A nanobody against archaeal ribosomal protein eL33: design review

The most distinctive residue of this site is a lysine near the end of the target chain, held between two aspartates of the binder. It sits on a strand, beside a patch of nonpolar side chains, and that pairing of positive charge and greasy surface sets the terms for much of the interface. The target is the large ribosomal subunit protein eL33 from Candidatus Bathyarchaeota archaeon, a component of the ribosome. The binder is a nanobody, a single antibody domain that reaches its target mainly through three loops, CDR1 to CDR3. The structures and the verdicts on binding below were all computed by predictive models; none was measured.

Target sequence: MSELDDYVGIIQNYRKGPKSQRNQECLIKVLGVKQHDSSRFVGWKVGWPFKDSILTGIILKTHGRTGSLRAKFKKGLPGQALGTKVKITKG
Starting nanobody sequence: QVQLVESGGGLVQAGGSLRLSCAASGSISSIEVVGWYRQAPGKERELVAAIFLDDGATYYADSVKGRFTISRDNAKNTVYLQMNSLKPEDTAVYYCAALLKNESDTYWGQGTQVTVSS

Structure prediction before any mutation:
């Protein structure tokens, strides 16, 4: 049935830090993902850094009027992760 | 606003090679990543390879590792996909795709057909 497909993306910004910095949640744009198709990625894994995926996260939901996705990582991302590459896998 | 134009597709025998080109025009300085997708009849579109233009980092799907190479020519604003040791399973329409800085939507080319005969 399904082959495992990978996608590549870029961390756009950190979201939902109401007070001191909380870098566990971020917005990600994904190459090849459209707004109407983005909901299928809910539950998919996200790895950072792109090469080693030392930190992992889960896509929680779609975001806004674009194909951006909201993800939450197990640990806070370092500040240098902003604007950098991630790998997205089904599972 | 960017336009992407693919070329280089065609018919080739199994074991052969093709090189696809993706020429970019418009606001090309804003491009962050370029990738190649392919879609075979009756199948979902899949990411084959990608190159990040800031540092040249690449991604390859497992099905093409060691056979395909993605590269870029800075002077011509063109990204290439060198496809070697082609198999009938590589038969598909190949699409160039790009993400631009400050935009979340993907820009797509029109596609180029690659047919690998057995």
């Amino acid at each position: 049935m399904s082959e495992l497909d990978d996608y590549v993306g870029i961390i756009q910004n950190y979201r939902k830090g109401p007070k001191s910095q909380r870098n566990q949640e971020c917005l990600i744009k994904v190459l090849g993902v459209k707004q109407h198709d983005s909901s299928r990625f809910v539950g998919w894994k996200v790895g950072w850094p792109f090469k080693d995926s030392i930190l992992t996260g889960i896509i929680l939901k779609t975001h806004g009027r674009t194909g951006s996705l909201r993800a939450k990582f197990k640990k806070g991302l370092p500040g240098q992760a902003l604007g950098t590459k991630v790998k997205i896998t089904k599972g | 606003q960017v336009q992407l134009v693919e070329s280089g597709g065609g018919l080739v025998q199994a074991g052969g090679s093709l090189r696809l080109s993706c020429a970019a025009s418009g606001s090309i300085s804003s491009i962050e990543v370029v990738g190649w997708y392919r879609q075979a009849p009756g199948k979902e579109r899949e990411l084959v390879a990608a190159i990040f233009l800031d540092d040249g980092a690449t991604y390859y799907a497992d099905s093409v590792k060691g056979r395909f190479t993605i590269s870029r020519d800075n002077a011509k604003n063109t990204v290439y996909l060198q496809m070697n040791s082609l198999k009938p399973e590589d038969t598909a329409v190949y699409y160039c795709a790009a993400l631009l800085k400050n935009e979340s939507d993907t820009y797509w080319g029109q596609g180029t057909q690659v047919t690998v005969s057995s």

Numbering is sequential along each chain, so it does not follow an antibody scheme. The lysine described above is target Lys85. In the starting model, binder Asp54 and Asp55 (CDR2) form salt bridges with it, and binder Phe52 packs on it as well as on target Val8, Ile10 and Phe50. Binder Tyr59 covers target Asp6, Val8 and Phe50 and hydrogen-bonds to Asp6. A second lysine, target Lys29, pairs with binder Glu32 (CDR1) and takes hydrogen bonds from the backbone of binder Leu100 and Glu103 (CDR3). Between the loops, binder Val33, Tyr37, Ala97 and Leu99 lie against target Leu31. At the far side, binder Ser104 hydrogen-bonds to target Gln12 and Ser68, and the side chain of binder Thr106 bonds to the backbone of target Gly32.

Each trial changed the best design so far, called the parent. Substitutions were carried forward only when the new design was the better predicted binder.

1. The first trial combined S104E + T106D, both in CDR3. In the parent, binder Ser104 hydrogen-bonded to target Gln12 and Ser68 and packed on Thr66, while binder Thr106 bonded to the backbone of target Gly32 and packed on that residue. The double variant was a far poorer predicted binder, and the starting design remained the parent. The model could not place either new side chain reliably. A likely reason is that both substitutions replaced a small neutral hydroxyl with a negatively charged group, though the trial does not show which one mattered more.

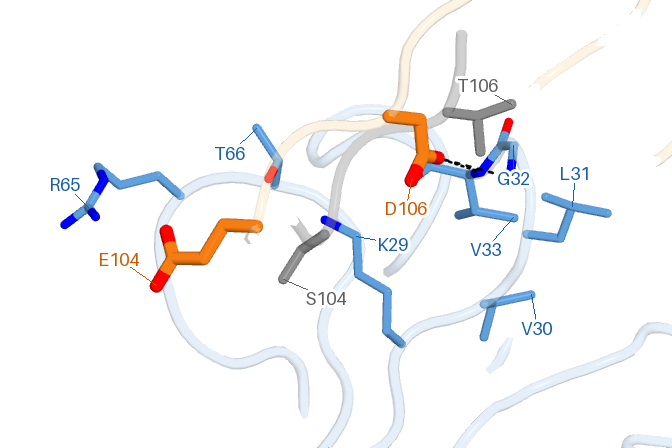
S104E and T106D near target Lys29, Gly32 and Thr66, with the old side chains in gray, the new ones in orange and the target's residues in blue. Here and below, any dashes link polar atoms that lie close in one sampled model; the text goes by what most predictions agree on, which may be fewer bonds.

2. This trial paired E32Q in CDR1 with D105R in CDR3. Binder Glu32 packed on target Ile10 and formed a salt bridge with target Lys29; binder Asp105 only grazed target Thr66 and Gly67. The result was a better predicted binder, so Gln32 and Arg105 both entered the parent. Gln32 kept its packing on Ile10 and exchanged the salt bridge for a hydrogen bond to Lys29, while Arg105 made only a light approach to Thr66. These contacts do not explain the gain, since a lost salt bridge would not by itself suggest one, and the two substitutions were never separated.

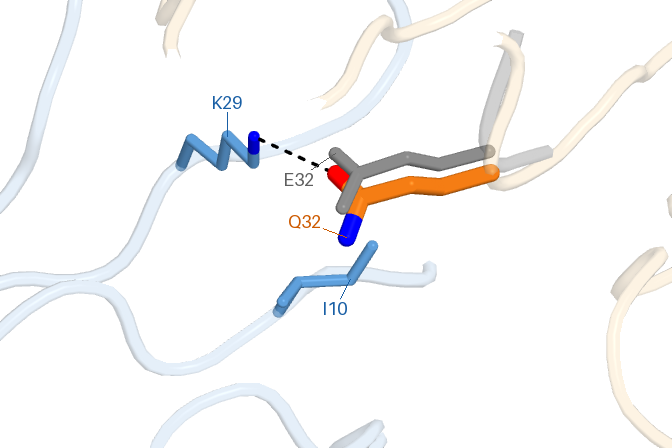
E32Q beside target Ile10 and Lys29.

3. Three substitutions came together here: V34T in CDR1, Y59I in CDR2 and L100F in CDR3. Binder Val34 lay at the margin of target Leu31, binder Tyr59 packed on target Asp6 and Val8, and binder Leu100 gave a backbone hydrogen bond to target Lys29. The triple variant was a far poorer predicted binder and the parent was kept. No trustworthy placement emerged for the new residues. Isoleucine has neither the aromatic ring nor the hydroxyl of tyrosine, which may have contributed, but the other two changes could also share the blame.

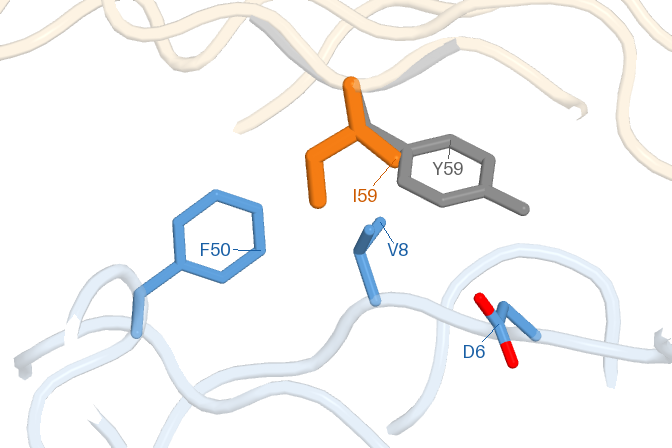
Y59I laid onto the earlier design's pose, with target Asp6, Val8 and Phe50.

4. The next pair was G35A in CDR1 and L99T in CDR3. Binder Gly35 came only marginally close to target Leu31, whereas binder Leu99 packed on a run of three target residues, Lys29, Val30 and Leu31. Predicted binding fell heavily, leaving the parent unchanged, and the new contacts could not be modelled with confidence. Threonine is smaller and more polar than leucine, so it probably offers less nonpolar cover to that strand and loop. Whether the extra methyl group at position 35 also did harm is unknown.

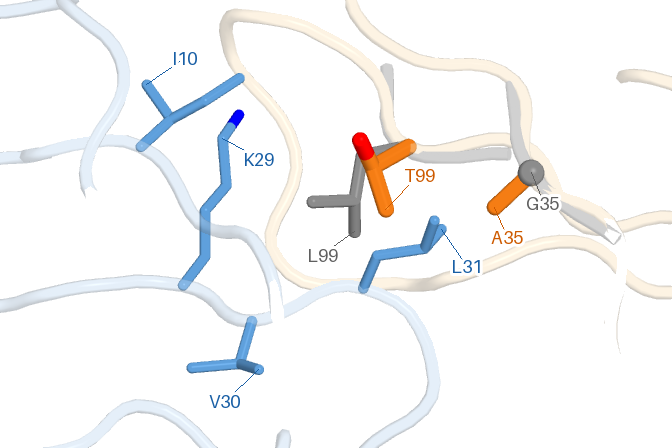
L99T and G35A laid onto the earlier design's pose, near target Lys29, Val30 and Leu31.

5. F52L in CDR2 was tried with R105K in CDR3. Binder Phe52 packed on target Val8, Ile10, Phe50 and Lys85, and binder Arg105 had only slight contact with target Thr66. The new design was a far poorer predicted binder, so the parent stood. Neither replacement settled into a dependable position. Leucine is nonpolar like phenylalanine but smaller and without a ring, so it may fill the site less well. R105K kept the positive charge, yet its share in the loss was not tested separately.

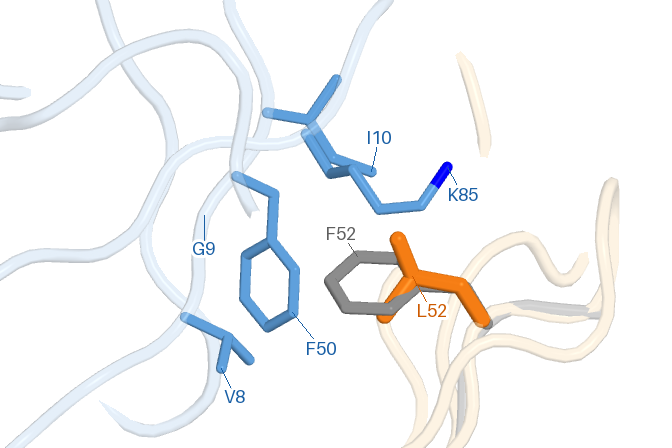
F52L laid onto the earlier design's pose, with target Val8, Ile10, Phe50 and Lys85.

6. Y59L, A98L and R105I were introduced together. Binder Tyr59 packed on target Asp6 and Val8; binder Ala98 sat at the edge of target Leu31, and binder Arg105 near target Thr66, both with little contact. The outcome was again a large drop in predicted binding, and none of the three was carried forward. The model gave no reliable interface for them. Leucine at 59, like isoleucine before it, lacks tyrosine's ring and hydroxyl, a plausible but unisolated cause.

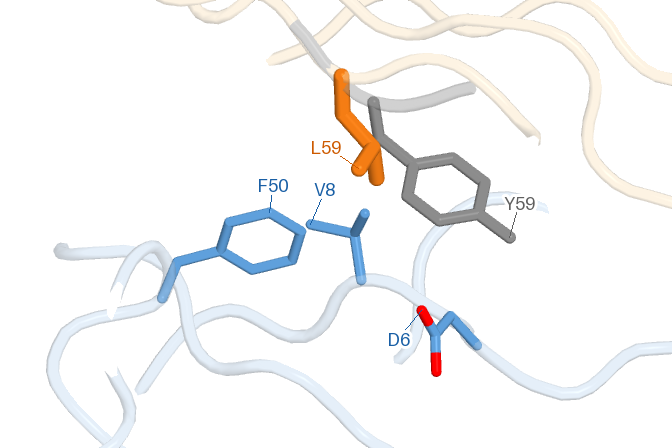
Y59L with target Asp6, Val8 and Phe50.

7. Here Q32K in CDR1 was joined to F52E in CDR2. Binder Gln32 packed on target Ile10 and hydrogen-bonded to target Lys29, and binder Phe52 covered target Val8, Ile10, Phe50 and Lys85. This was a far poorer predicted binder, and the parent held. The new side chains had no confident position. Misplaced charge is the likely problem: a lysine at 32 would face another lysine, and a glutamate at 52 would sit among mostly nonpolar neighbours. The trial cannot weigh one against the other.

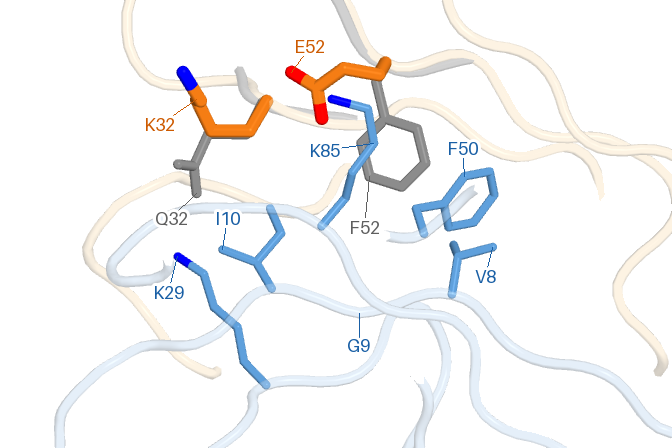
F52E and Q32K laid onto the earlier design's pose, with target Val8, Ile10, Lys29, Phe50 and Lys85.

8. Q32Y, A57G and S104G spanned all three loops. Binder Gln32 touched target Ile10 and Lys29 as before, binder Ala57 packed on target Lys85, and binder Ser104 hydrogen-bonded to target Gln12 and Ser68 while packing on Thr66. Together the substitutions made a far poorer predicted binder, and the parent did not change. Its modelled contacts were too uncertain to read. Glycine at 104 has no hydroxyl with which to replace the serine's hydrogen bonds, which may account for part of the loss.

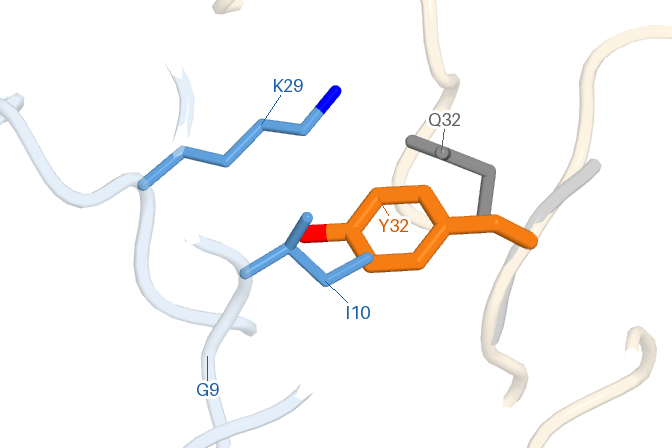
Q32Y laid onto the earlier design's pose, with target Ile10 and Lys29.

9. This trial brought in G35D, Y59H and A97D. Binder Gly35 was only just within reach of target Leu31, binder Tyr59 packed on target Asp6 and Val8, and binder Ala97 packed on target Leu31. The variant was a much poorer predicted binder and was set aside. No new contact could be assigned with confidence. An aspartate at 97 would put a charge against nonpolar Leu31, a reasonable suspect, although histidine at 59 also gives up the tyrosine's hydroxyl.

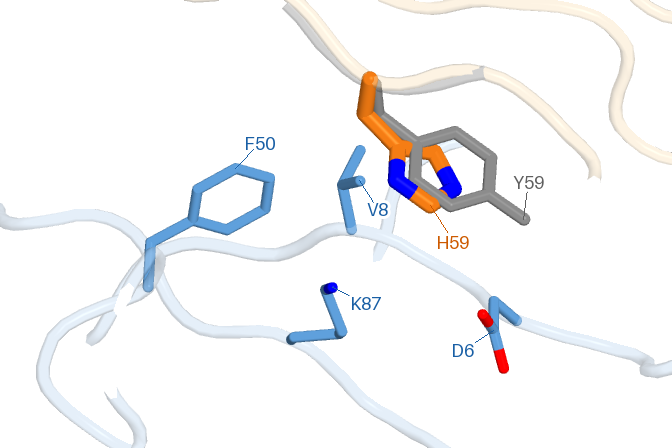
Y59H laid onto the earlier design's pose, with target Asp6, Val8, Phe50 and Lys87.

10. F52G and T58I in CDR2 were combined with S104R in CDR3. Binder Phe52 covered target Val8, Ile10, Phe50 and Lys85; binder Thr58 was near target Phe50 without firm contact; binder Ser104 bonded to target Gln12 and Ser68 and packed on Thr66. Predicted binding was far poorer, so the parent remained. The replacements could not be placed reliably. Glycine has no side chain to cover the four residues that phenylalanine had touched, a probable contributor alongside the large, charged arginine at 104.

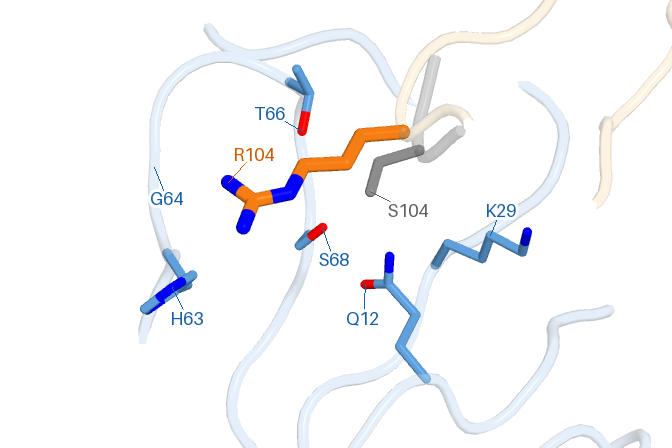
S104R laid onto the earlier design's pose, with target Gln12, Lys29, Thr66 and Ser68.

11. Both substitutions fell in CDR1: S30R + Q32E. Binder Ser30 had no lasting contact with the target, while binder Gln32 packed on target Ile10 and hydrogen-bonded to target Lys29. Q32E restored the residue of the starting design. The pair was a far poorer predicted binder than the parent, which was retained, and neither side chain had a dependable pose. The contacts leave this unexplained: Glu32 had paired with Lys29 in the starting model, and Ser30 had no contact to lose.

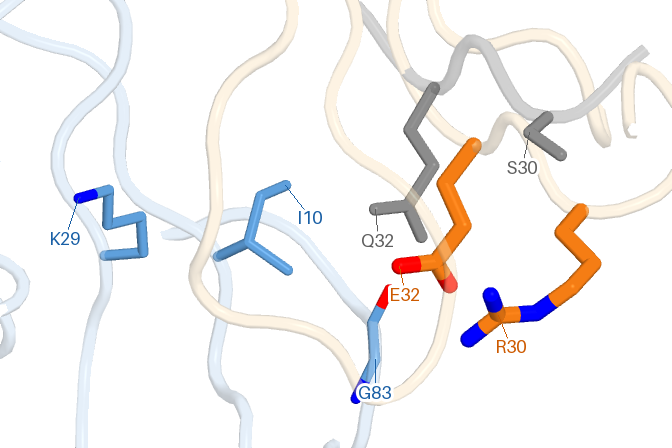
Q32E and S30R near target Ile10, Lys29 and Gly83.

12. F52W was made with R105Y. Binder Phe52 packed on target Val8, Ile10, Phe50 and Lys85, and binder Arg105 lay lightly by target Thr66. The design became a far poorer predicted binder, and the parent survived. Its new contacts were not resolved with confidence. Tryptophan keeps an aromatic ring but is larger than phenylalanine, so it may be too big for the space; the change at 105 leaves that inference open.

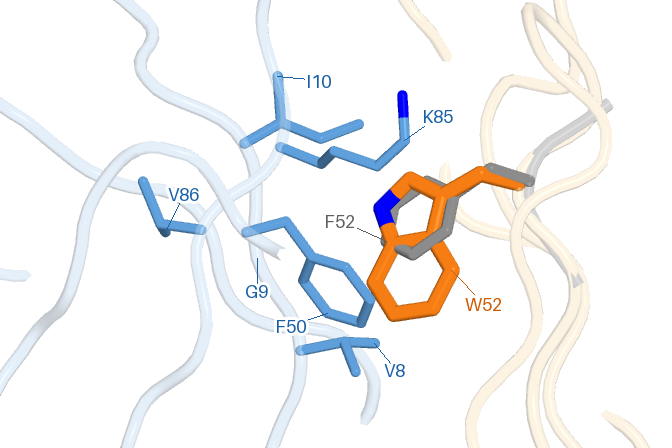
F52W laid onto the earlier design's pose, with target Val8, Ile10, Phe50 and Lys85.

13. V34L in CDR1 accompanied L100E in CDR3. Binder Val34 had marginal contact with target Leu31, and binder Leu100 used its backbone to hydrogen-bond to target Lys29. Predicted binding again dropped sharply, and the parent was kept without a reliable pose for either new residue. The contacts do not give a clear reason: the bond from position 100 was not made by its side chain, and a glutamate near a lysine is not an obvious mismatch of charge.

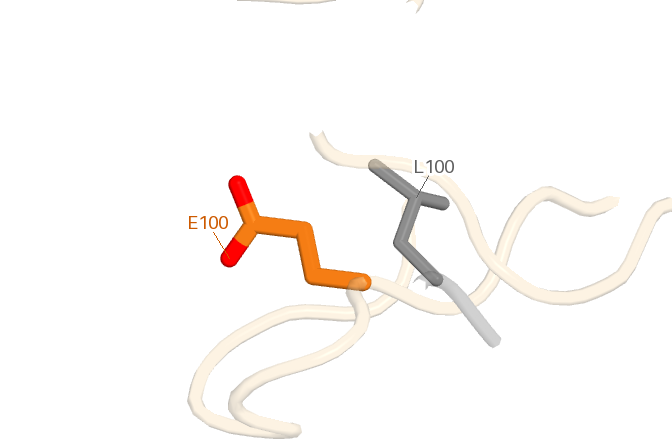
L100E, with no target residue close enough to be drawn.

14. The pair F52Y + N102E followed. Binder Phe52 made its usual contacts with target Val8, Ile10, Phe50 and Lys85, and binder Asn102 passed close to target Lys29 without settling on it. This proved a far poorer predicted binder, so the parent carried on, and the model offered no secure contacts for the new side chains. Tyrosine differs from phenylalanine only by a hydroxyl, and that added polarity may suit the mostly nonpolar surroundings poorly. N102E could equally have contributed.

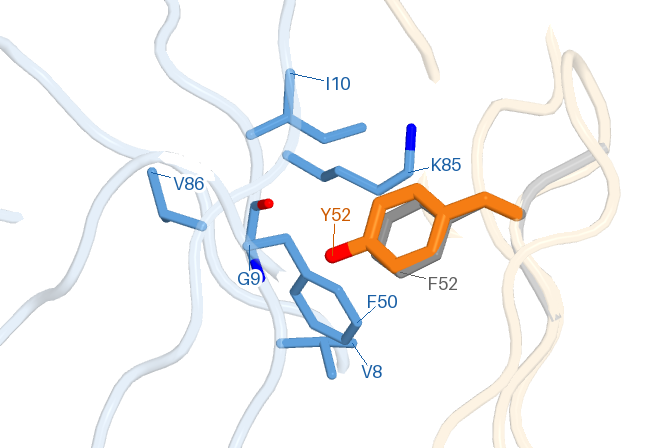
F52Y laid onto the earlier design's pose, with target Val8, Ile10, Phe50 and Lys85.

15. F52M in CDR2 was paired with E103P in CDR3. Binder Phe52 packed on the same four target residues, and the backbone of binder Glu103 hydrogen-bonded to target Lys29. The variant was a much poorer predicted binder and did not displace the parent. Neither residue's new position was credible enough to interpret. Proline restricts the backbone, so it may have disturbed the bond to Lys29, while methionine also gave up the ring at 52.

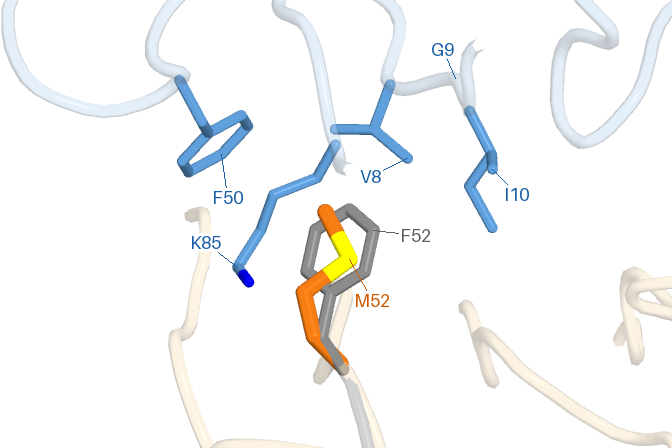
F52M laid onto the earlier design's pose, with target Val8, Ile10, Phe50 and Lys85.

16. Q32Y, S104D and R105D were tested as a set. Binder Gln32 touched target Ile10 and Lys29, binder Ser104 bonded to target Gln12 and Ser68 and packed on Thr66, and binder Arg105 barely met Thr66. R105D returned that position to its starting residue. The set was a far poorer predicted binder, the parent stayed, and the new interface was indistinct. Aspartate at 104 replaces a neutral hydroxyl with a negative charge, a likely but unproven cause.

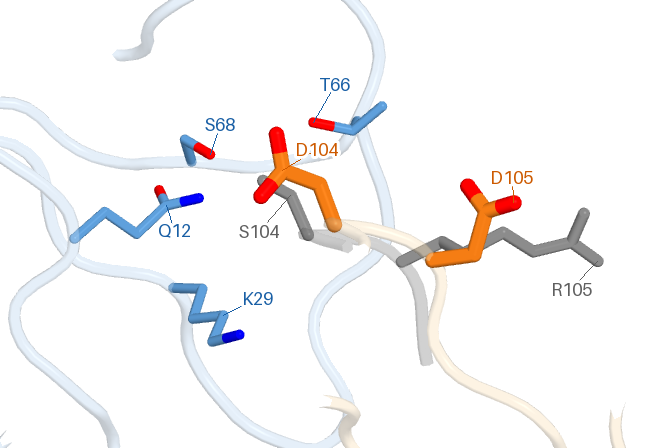
S104D and R105D laid onto the earlier design's pose, with target Gln12, Lys29, Thr66 and Ser68.

17. L53S and A57Q in CDR2 were joined by N102G in CDR3. Binder Leu53 had no steady contact with the target, binder Ala57 packed on target Lys85, and binder Asn102 only skirted target Lys29. The new design was a better predicted binder, and all three substitutions were carried forward. Gln57 now packed on target Phe50 as well as Lys85, while Ser53 remained without steady contact and Gly102 stayed close to Lys29. The longer glutamine side chain may explain some of the gain, but the trial does not isolate it.

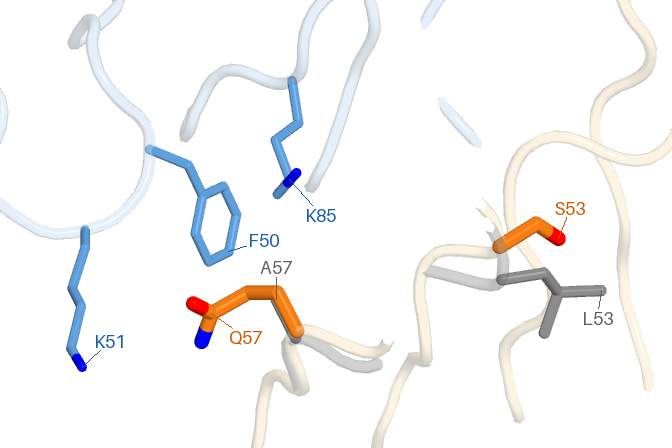
A57Q and L53S near target Phe50, Lys51 and Lys85.

The overall best was the design from trial 17, which carries E32Q, L53S, A57Q, N102G and D105R relative to the start. It was a far better predicted binder than the starting design, with moderate confidence in its modelled interface. That model also shows binder Glu44 in a salt bridge with target Arg40 and binder Arg105 packing on target Thr66.

Best design sequence: QVQLVESGGGLVQAGGSLRLSCAASGSISSIQVVGWYRQAPGKERELVAAIFSDDGQTYYADSVKGRFTISRDNAKNTVYLQMNSLKPEDTAVYYCAALLKGESRTYWGQGTQVTVSS

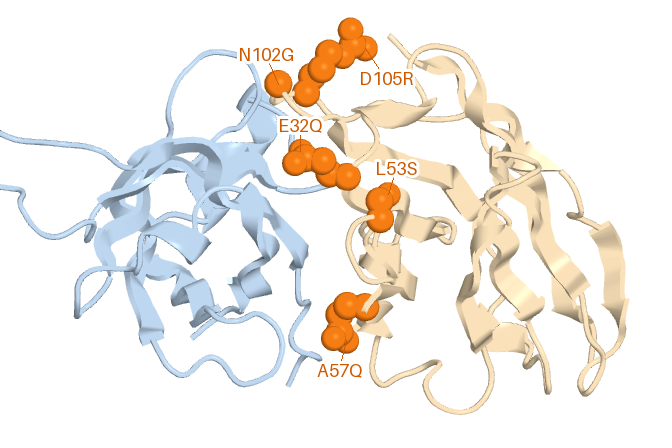
The whole complex, with the target in pale blue, the binder in pale orange and the side chains that differ from the start as orange spheres.

What this target wants, as far as the predictions go, is a nonpolar core framed by well-placed polar contacts. Binder position 52 carries much of that core. Leucine, methionine, glycine, glutamate, tyrosine and tryptophan all appeared there in far poorer designs, so the predictions favor keeping phenylalanine, though every one of those changes had a partner. Tyrosine is likewise favored at 59, where isoleucine, leucine and histidine fared badly in combination. Leucine at 99 and a small, uncharged residue at 97 look suited to the stretch around target Leu31.

At 104 the predictions favor serine, whose small hydroxyl serves target Gln12 and Ser68; glutamate, aspartate, arginine and glycine all came with large losses. Threonine at 106 is worth keeping for its bond to Gly32. Near Lys29, glutamine at 32 belongs to the best design, while lysine, tyrosine and a return to glutamate appeared only in poorer ones. The backbone bonds from 100 and 103 argue for caution with substitutions there, especially proline. Asp54 and Asp55 answer the charge of Lys85 and were never varied, so their value is inferred from contacts alone. Glutamine at 57 is favored for its added reach, and glycine at 102 and arginine at 105 came with gains, but their separate effects are unknown.

The changes to avoid first are charge placed against the nonpolar patch, lost aromatic cover at 52 and 59, and loss of the hydroxyl at 104. Since no substitution was tried alone, single changes at 32, 57 and 105 would teach the most next.